The target is a DUF305 domain-containing protein from Mesorhizobium.

Target sequence: MIAAALGLAMVLSAPTFAQTNTGAMDHGSMPMGEMTGASKAYMDAMQKMDDEMGAMKMTGKPGVDFAKMMIPHHQSAIDMAKAYLESDEKDPELVKLSNEIVAAQETEIAFLKAWLEKNDQ

Starting minibinder sequence: MNLSEKIRMFLRAMRRIKRRMRRMRNYLLENGAEKLAELFSRVFEKLMALMEIILMMMRAEERRERRRRSQ

All structures and binding effects described here were predicted by computation, and none was measured.

The first step made four mutations in the binder: M to D at position 24, L to I at 28, E to P at 61 and R to E at 69. In helix 1, M24 had rested against target M58, D65 and M69, and L28 against target P62 and F66; the other two had no stable contacts. Computed binding went down sharply, and the starting design remained the parent sequence. The variant could not be placed reliably on the target. An aspartate near target D65 and a proline within helix 2 were plausible liabilities, but no mutation was tested alone.

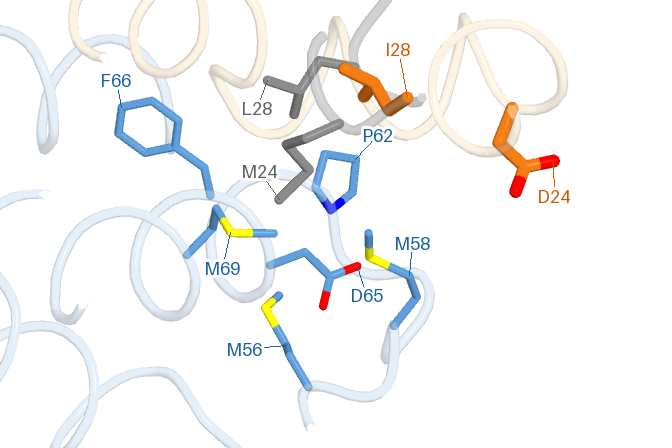
M to D at 24 and L to I at 28, overlaid on the parent's pose near target M58, P62, D65, F66 and M69, with old side chains gray, new ones orange and target residues blue. These views use one predicted model apiece and draw its polar contacts as dashes; the text follows the consensus of the predictions, so the two can differ.

The second step changed R to E at position 64 in helix 2, where the arginine had grazed target D26. Computed binding stayed about level, and the mutation was not kept. The pose shifted and the glutamate found no lasting partner, suggesting that the original contact had contributed little.

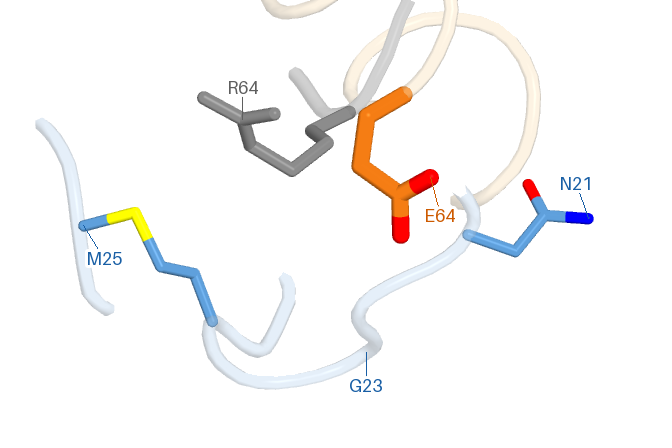
R to E at 64, with the old binder overlaid on the new pose near target N21, G23 and M25.

Next came M to F at position 21, K to R at 46, L to E at 50 and R to I at 64. Binder M21 had contacted target M53 and H73, and L50 had met target M80, while R64 brushed target D26 and K46 had no regular partner. Computed binding went down, so the parent sequence stood. No dependable pose emerged. Burying a charge at position 50 may have been costly, although the other mutations could have shared the blame.

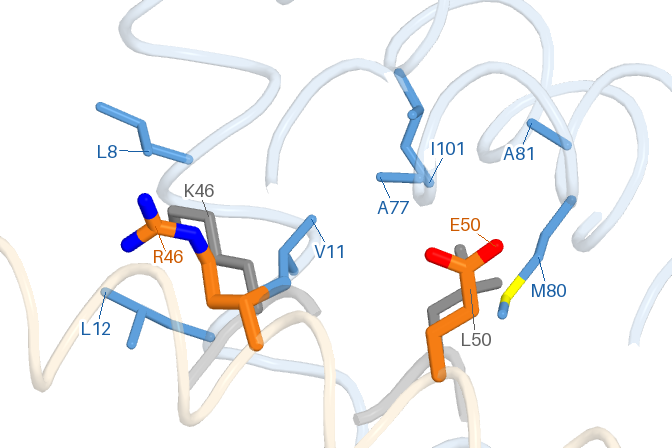
L to E at 50 and K to R at 46, with target L8, V11, L12, A77, M80, A81 and I101.

The fourth step changed L to I at position 36, a helix 2 residue lying against target F66. Computed binding went down, and leucine was retained. The binding arrangement became uncertain. Isoleucine is the same size as leucine but branches closer to the backbone, so shape may have mattered here as well as hydrophobicity.

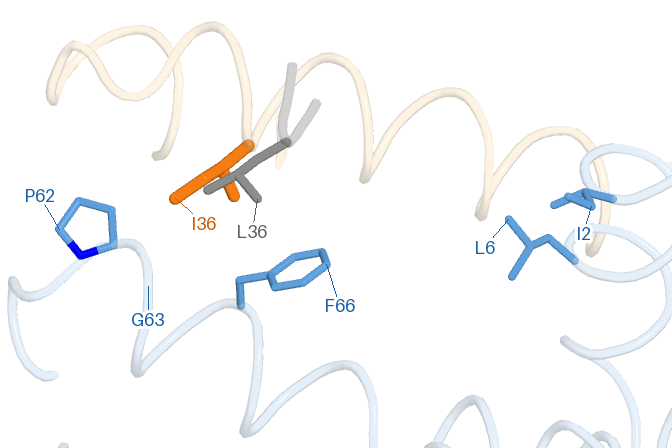
L to I at 36, with target I2, L6, P62, G63 and F66.

The fifth step replaced A with G at position 13 in helix 1, where the methyl group had pressed on target M46. Computed binding went up, and the variant became the parent sequence. Glycine made only faint contact with that methionine, but the pose shifted and binder F10 reached target M80. Glycine usually destabilizes a helix, yet removing the methyl group may have let this one settle more favorably.

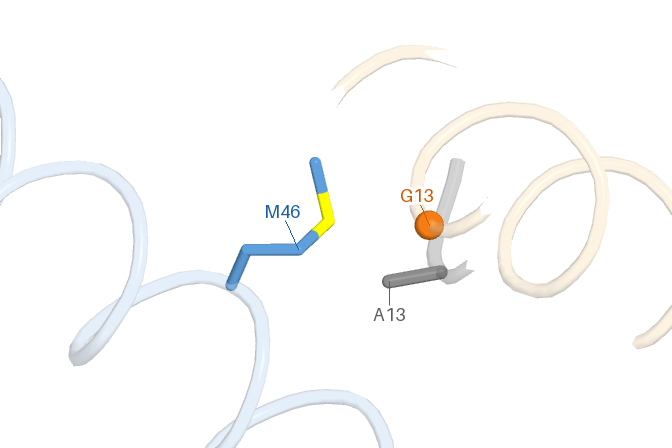
A to G at 13, with target M46.

In helix 2, I was then changed to M at position 53, which had touched target F17 and L94. With computed binding essentially unchanged, the mutation was dropped. Methionine kept target L94 and exchanged F17 for V11. The pose moved, separating binder F10 from target M80 and breaking a salt bridge between binder R64 and target E89. The flexible side chain apparently rearranged contacts without a net benefit.

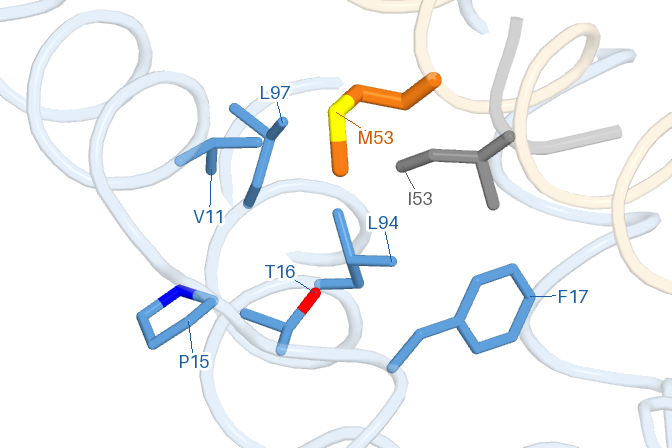
I to M at 53, with target V11, P15, T16, F17, L94 and L97.

The seventh step changed M to L at position 57, a turn further along helix 2, where methionine had leaned on target Y84. Computed binding went up, and leucine entered the parent sequence. It touched target T22 and L94 as well as Y84. Elsewhere, binder K6 gained target K40 and binder M58 gained target S39, while binder F10 lost target M43. The branched, less flexible leucine probably suited this largely nonpolar patch better.

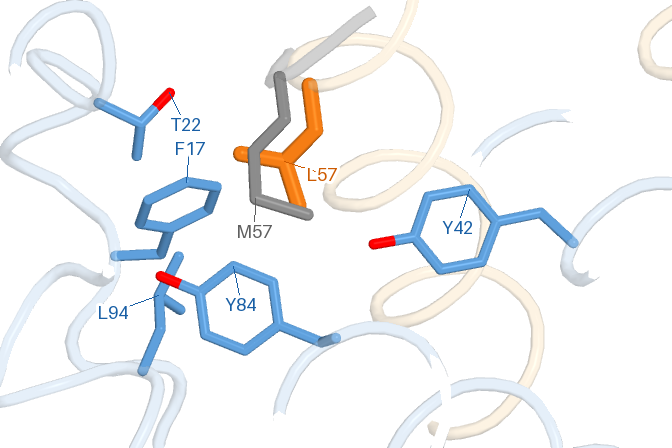
M to L at 57, with target F17, T22, Y42, Y84 and L94.

The eighth step combined M to R at position 1, A to P at 33, F to S at 40 and R to W at 64. Binder F40 had covered target F66, M69 and M70, and M1 had touched target M43. Binder A33 had skimmed target P62, as R64 had target T22 and M35. Computed binding went down steeply, and all four were discarded. Serine retained only target F66, and the other new residues had no persistent contacts. The pose shifted, and binder K6, M14 and N31 each lost a partner. A small polar residue on a hydrophobic patch may have hurt, but its effect was not isolated.

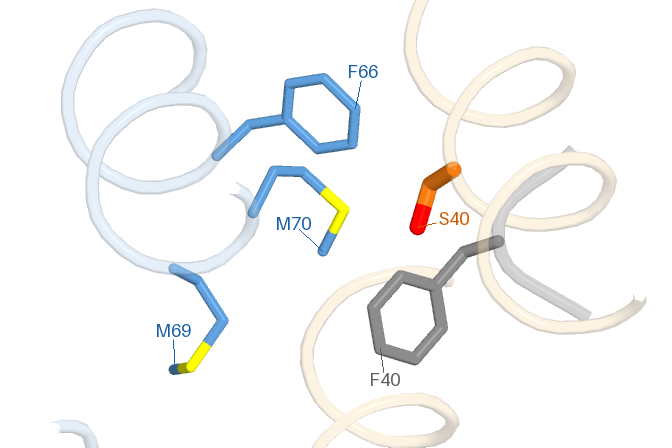
F to S at 40, with target F66, M69 and M70.

The ninth step changed L to Q at position 47 in helix 2, which had sat against target M49 and H73. Computed binding held roughly steady, leaving the parent sequence as it was. Glutamine kept both contacts and added a hydrogen bond to the histidine. Binder R68 gained a contact, but binder M21, L50 and L57 each lost one. Those losses, and the cost of stripping water from an amide, may have offset the new bond.

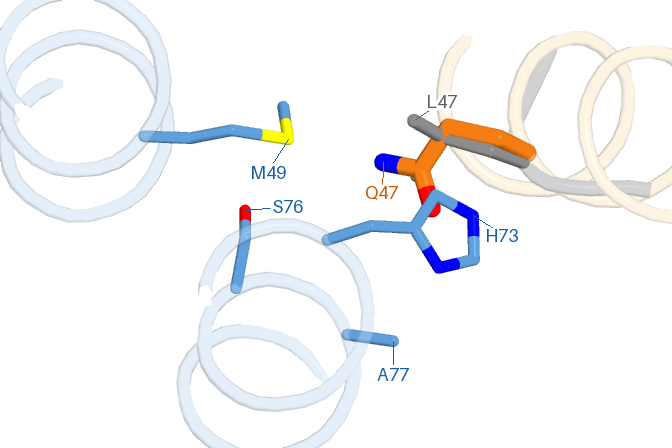
L to Q at 47, with target M49, H73, S76 and A77.

At position 50, L was next changed to F; in the current parent sequence, this leucine had contacted target A77 and I101. Computed binding went up, and the mutation was carried forward. The ring met target M80, A81, L97 and I101, though it lost A77. It likely filled a hydrophobic recess more completely, a reading also consistent with the decline of the earlier variant containing glutamate here.

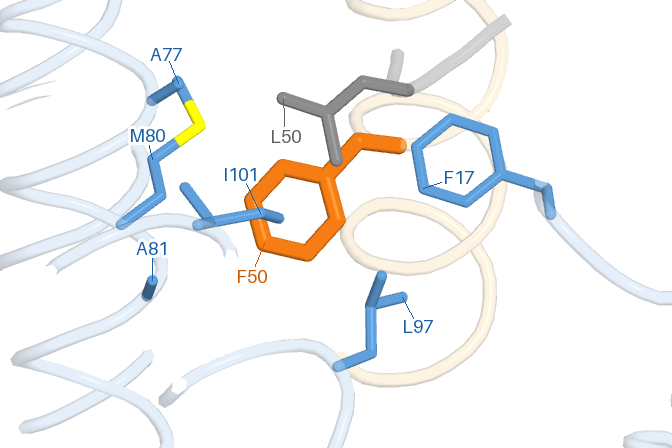
L to F at 50, with target F17, A77, M80, A81, L97 and I101.

The eleventh step changed L to K at position 28, where leucine had nestled against target P62 and F66. Computed binding went down a long way, and lysine was rejected. The variant had no trustworthy pose. Proline and phenylalanine side chains offer little to compensate a buried charge, which probably explained the drop.

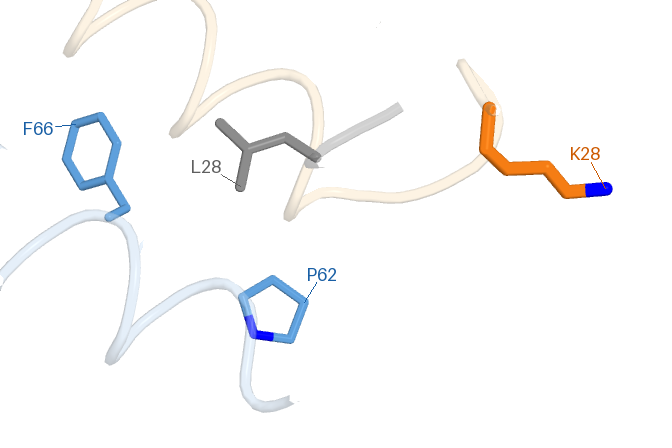
L to K at 28, overlaid on the parent's pose beside target P62 and F66.

The twelfth step introduced K to W at position 6, K to Y at 46, L to H at 57 and E to Y at 61. Binder K6 had touched target K40 and M43, L57 had touched target Y84 and L94, and K46 had no consistent partner. Binder E61 had contacted target M35 and hydrogen bonded to target S39. Computed binding went down, and none was kept. Binder W6 added target S39, Y46 reached target L12, S13, F17 and I101, and H57 retained the leucine's partners. Binder Y61 lay along target M30, M32 and M35, trading the S39 hydrogen bond for one to the M30 backbone. These broader contacts did not explain the decline, although a polar histidine at 57 could have contributed.

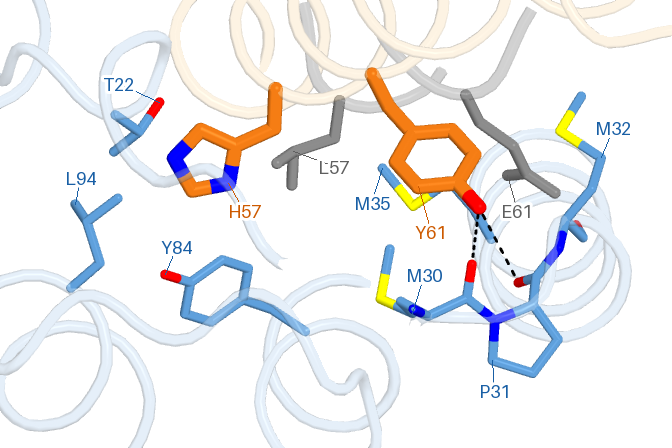
L to H at 57 and E to Y at 61, with target T22, M30, P31, M32, M35, Y84 and L94.

The thirteenth step changed V to E at position 43 in helix 2. Valine had contacted target M10, M70 and H73, with a backbone hydrogen bond to H73. Computed binding went up, giving a new parent sequence. Glutamate kept the M70 contact and the hydrogen bond, and binder F50 gained target A77. However, the new carboxylate lay near the like charge of target E108, and the contacts offered no clear reason for the gain.

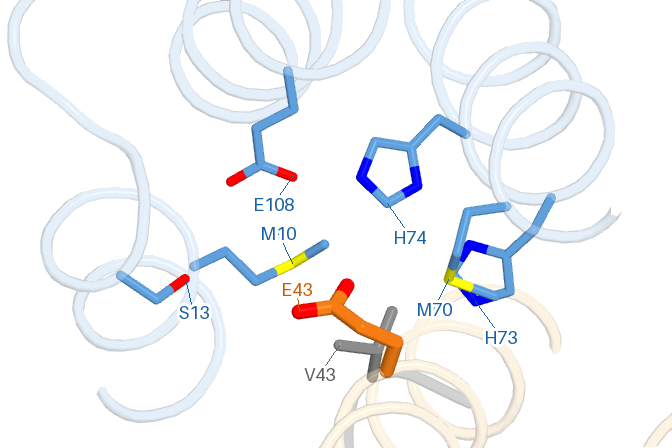
V to E at 43, with target M10, S13, M70, H73, H74 and E108.

In helix 1, K was then changed to Y at position 6, where lysine had lain across target S39, K40 and M43. Computed binding showed no real change, so lysine stayed. Tyrosine kept those partners and added target T36, but the extra contact seemed to be worth little.

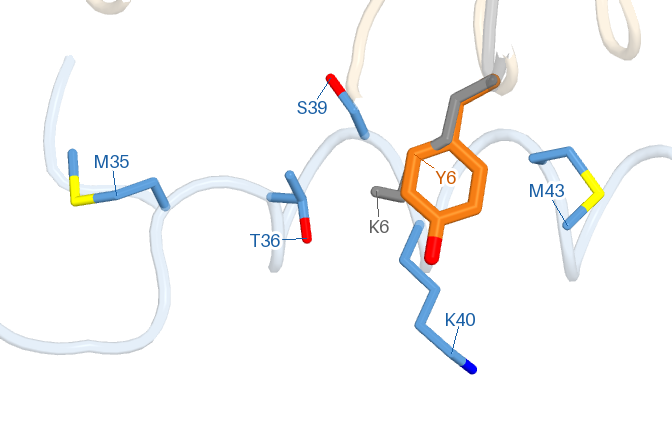
K to Y at 6, with target M35, T36, S39, K40 and M43.

The fifteenth step paired the same K to Y at position 6 with L to V at 3, F to V at 40 and S to A at 41. Binder K6 had touched target S39, K40 and M43, and F40 had spanned target F66, M69 and M70. Binder L3 had just reached target S39, and S41 had no stable contact. Computed binding went up, and all four joined the parent sequence. Binder Y6 kept the lysine's partners, V3 grazed target T36 and S39, and A41 stayed clear. Binder V40 touched only target F66, while binder M21 left target M53 and H73 for M69 and M70, apparently filling the ring's place. Because both valine and serine at 40 gave up those two methionines, that loss alone could not explain the eighth step. Repacking or alanine's preference for helices may have helped here, but no single mutation could be credited.

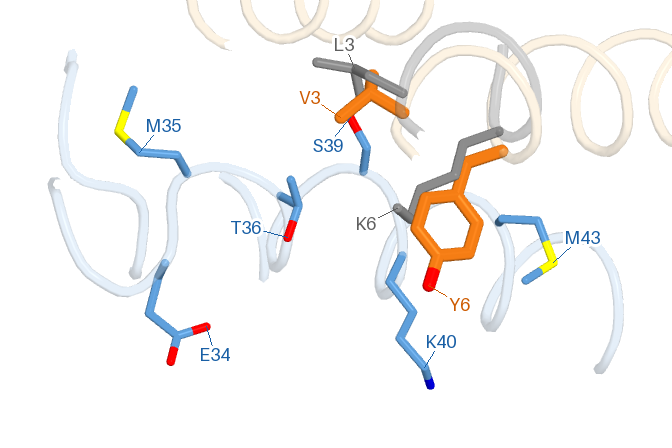
K to Y at 6 and L to V at 3, with target E34, M35, T36, S39, K40 and M43.

The sixteenth step changed M to S at position 51 in helix 2, which had contacted target M46 and M80. Computed binding remained about the same, and methionine was retained. Serine made only marginal contact with either, and binder M14 lost target M46. Binder F10, which also covered both methionines, may have made the loss tolerable.

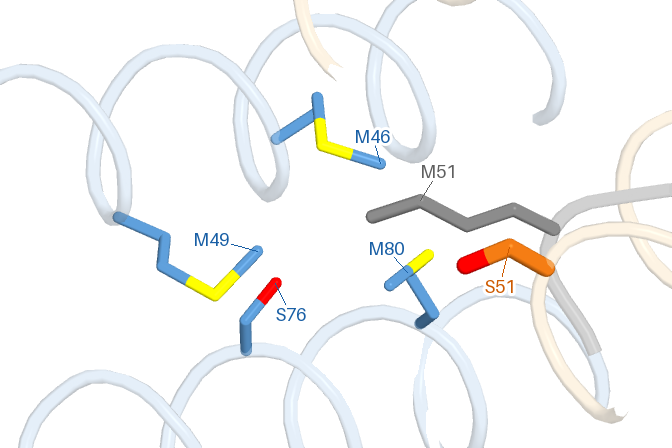
M to S at 51, with target M46, M49, S76 and M80.

The best design was the one from the fifteenth step, with a confidently modelled interface and computed binding far above the start. It carried L to V at position 3, K to Y at 6, A to G at 13, F to V at 40, S to A at 41, V to E at 43, L to F at 50 and M to L at 57.

Final sequence: MNVSEYIRMFLRGMRRIKRRMRRMRNYLLENGAEKLAELVAREFEKLMAFMEIILMLMRAEERRERRRRSQ

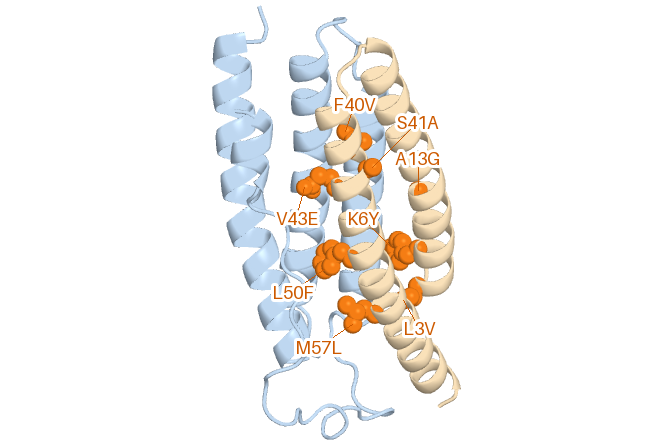
The final complex, with the target pale blue, the binder pale orange and side chains differing from the start as orange spheres.

Overall, the predictions favored two helices presenting well-fitted hydrophobic side chains to a methionine-rich target surface. They favored leucines at binder positions 28 and 36 against target P62 and F66, phenylalanine at 50 among target A77, M80, A81, L97 and I101, and leucine at 57 against target Y84. Glycine was preferred to alanine at 13, and glutamate to valine at 43, the latter for unclear reasons. Binder F10, I17, M21, M24 and I54 supplied further nonpolar contacts, and binder R16 and R20 formed salt bridges with target D50, though none was tested individually. Positions 6, 47, 51, 53 and 64 each tolerated a substitution. The predictions argued against lysine at 28 and isoleucine at 36 and, less certainly because they came in groups, against acids at 24 or 50, serine at 40 and proline within a helix. Added bulk or hydrogen bonds alone did not ensure better computed binding.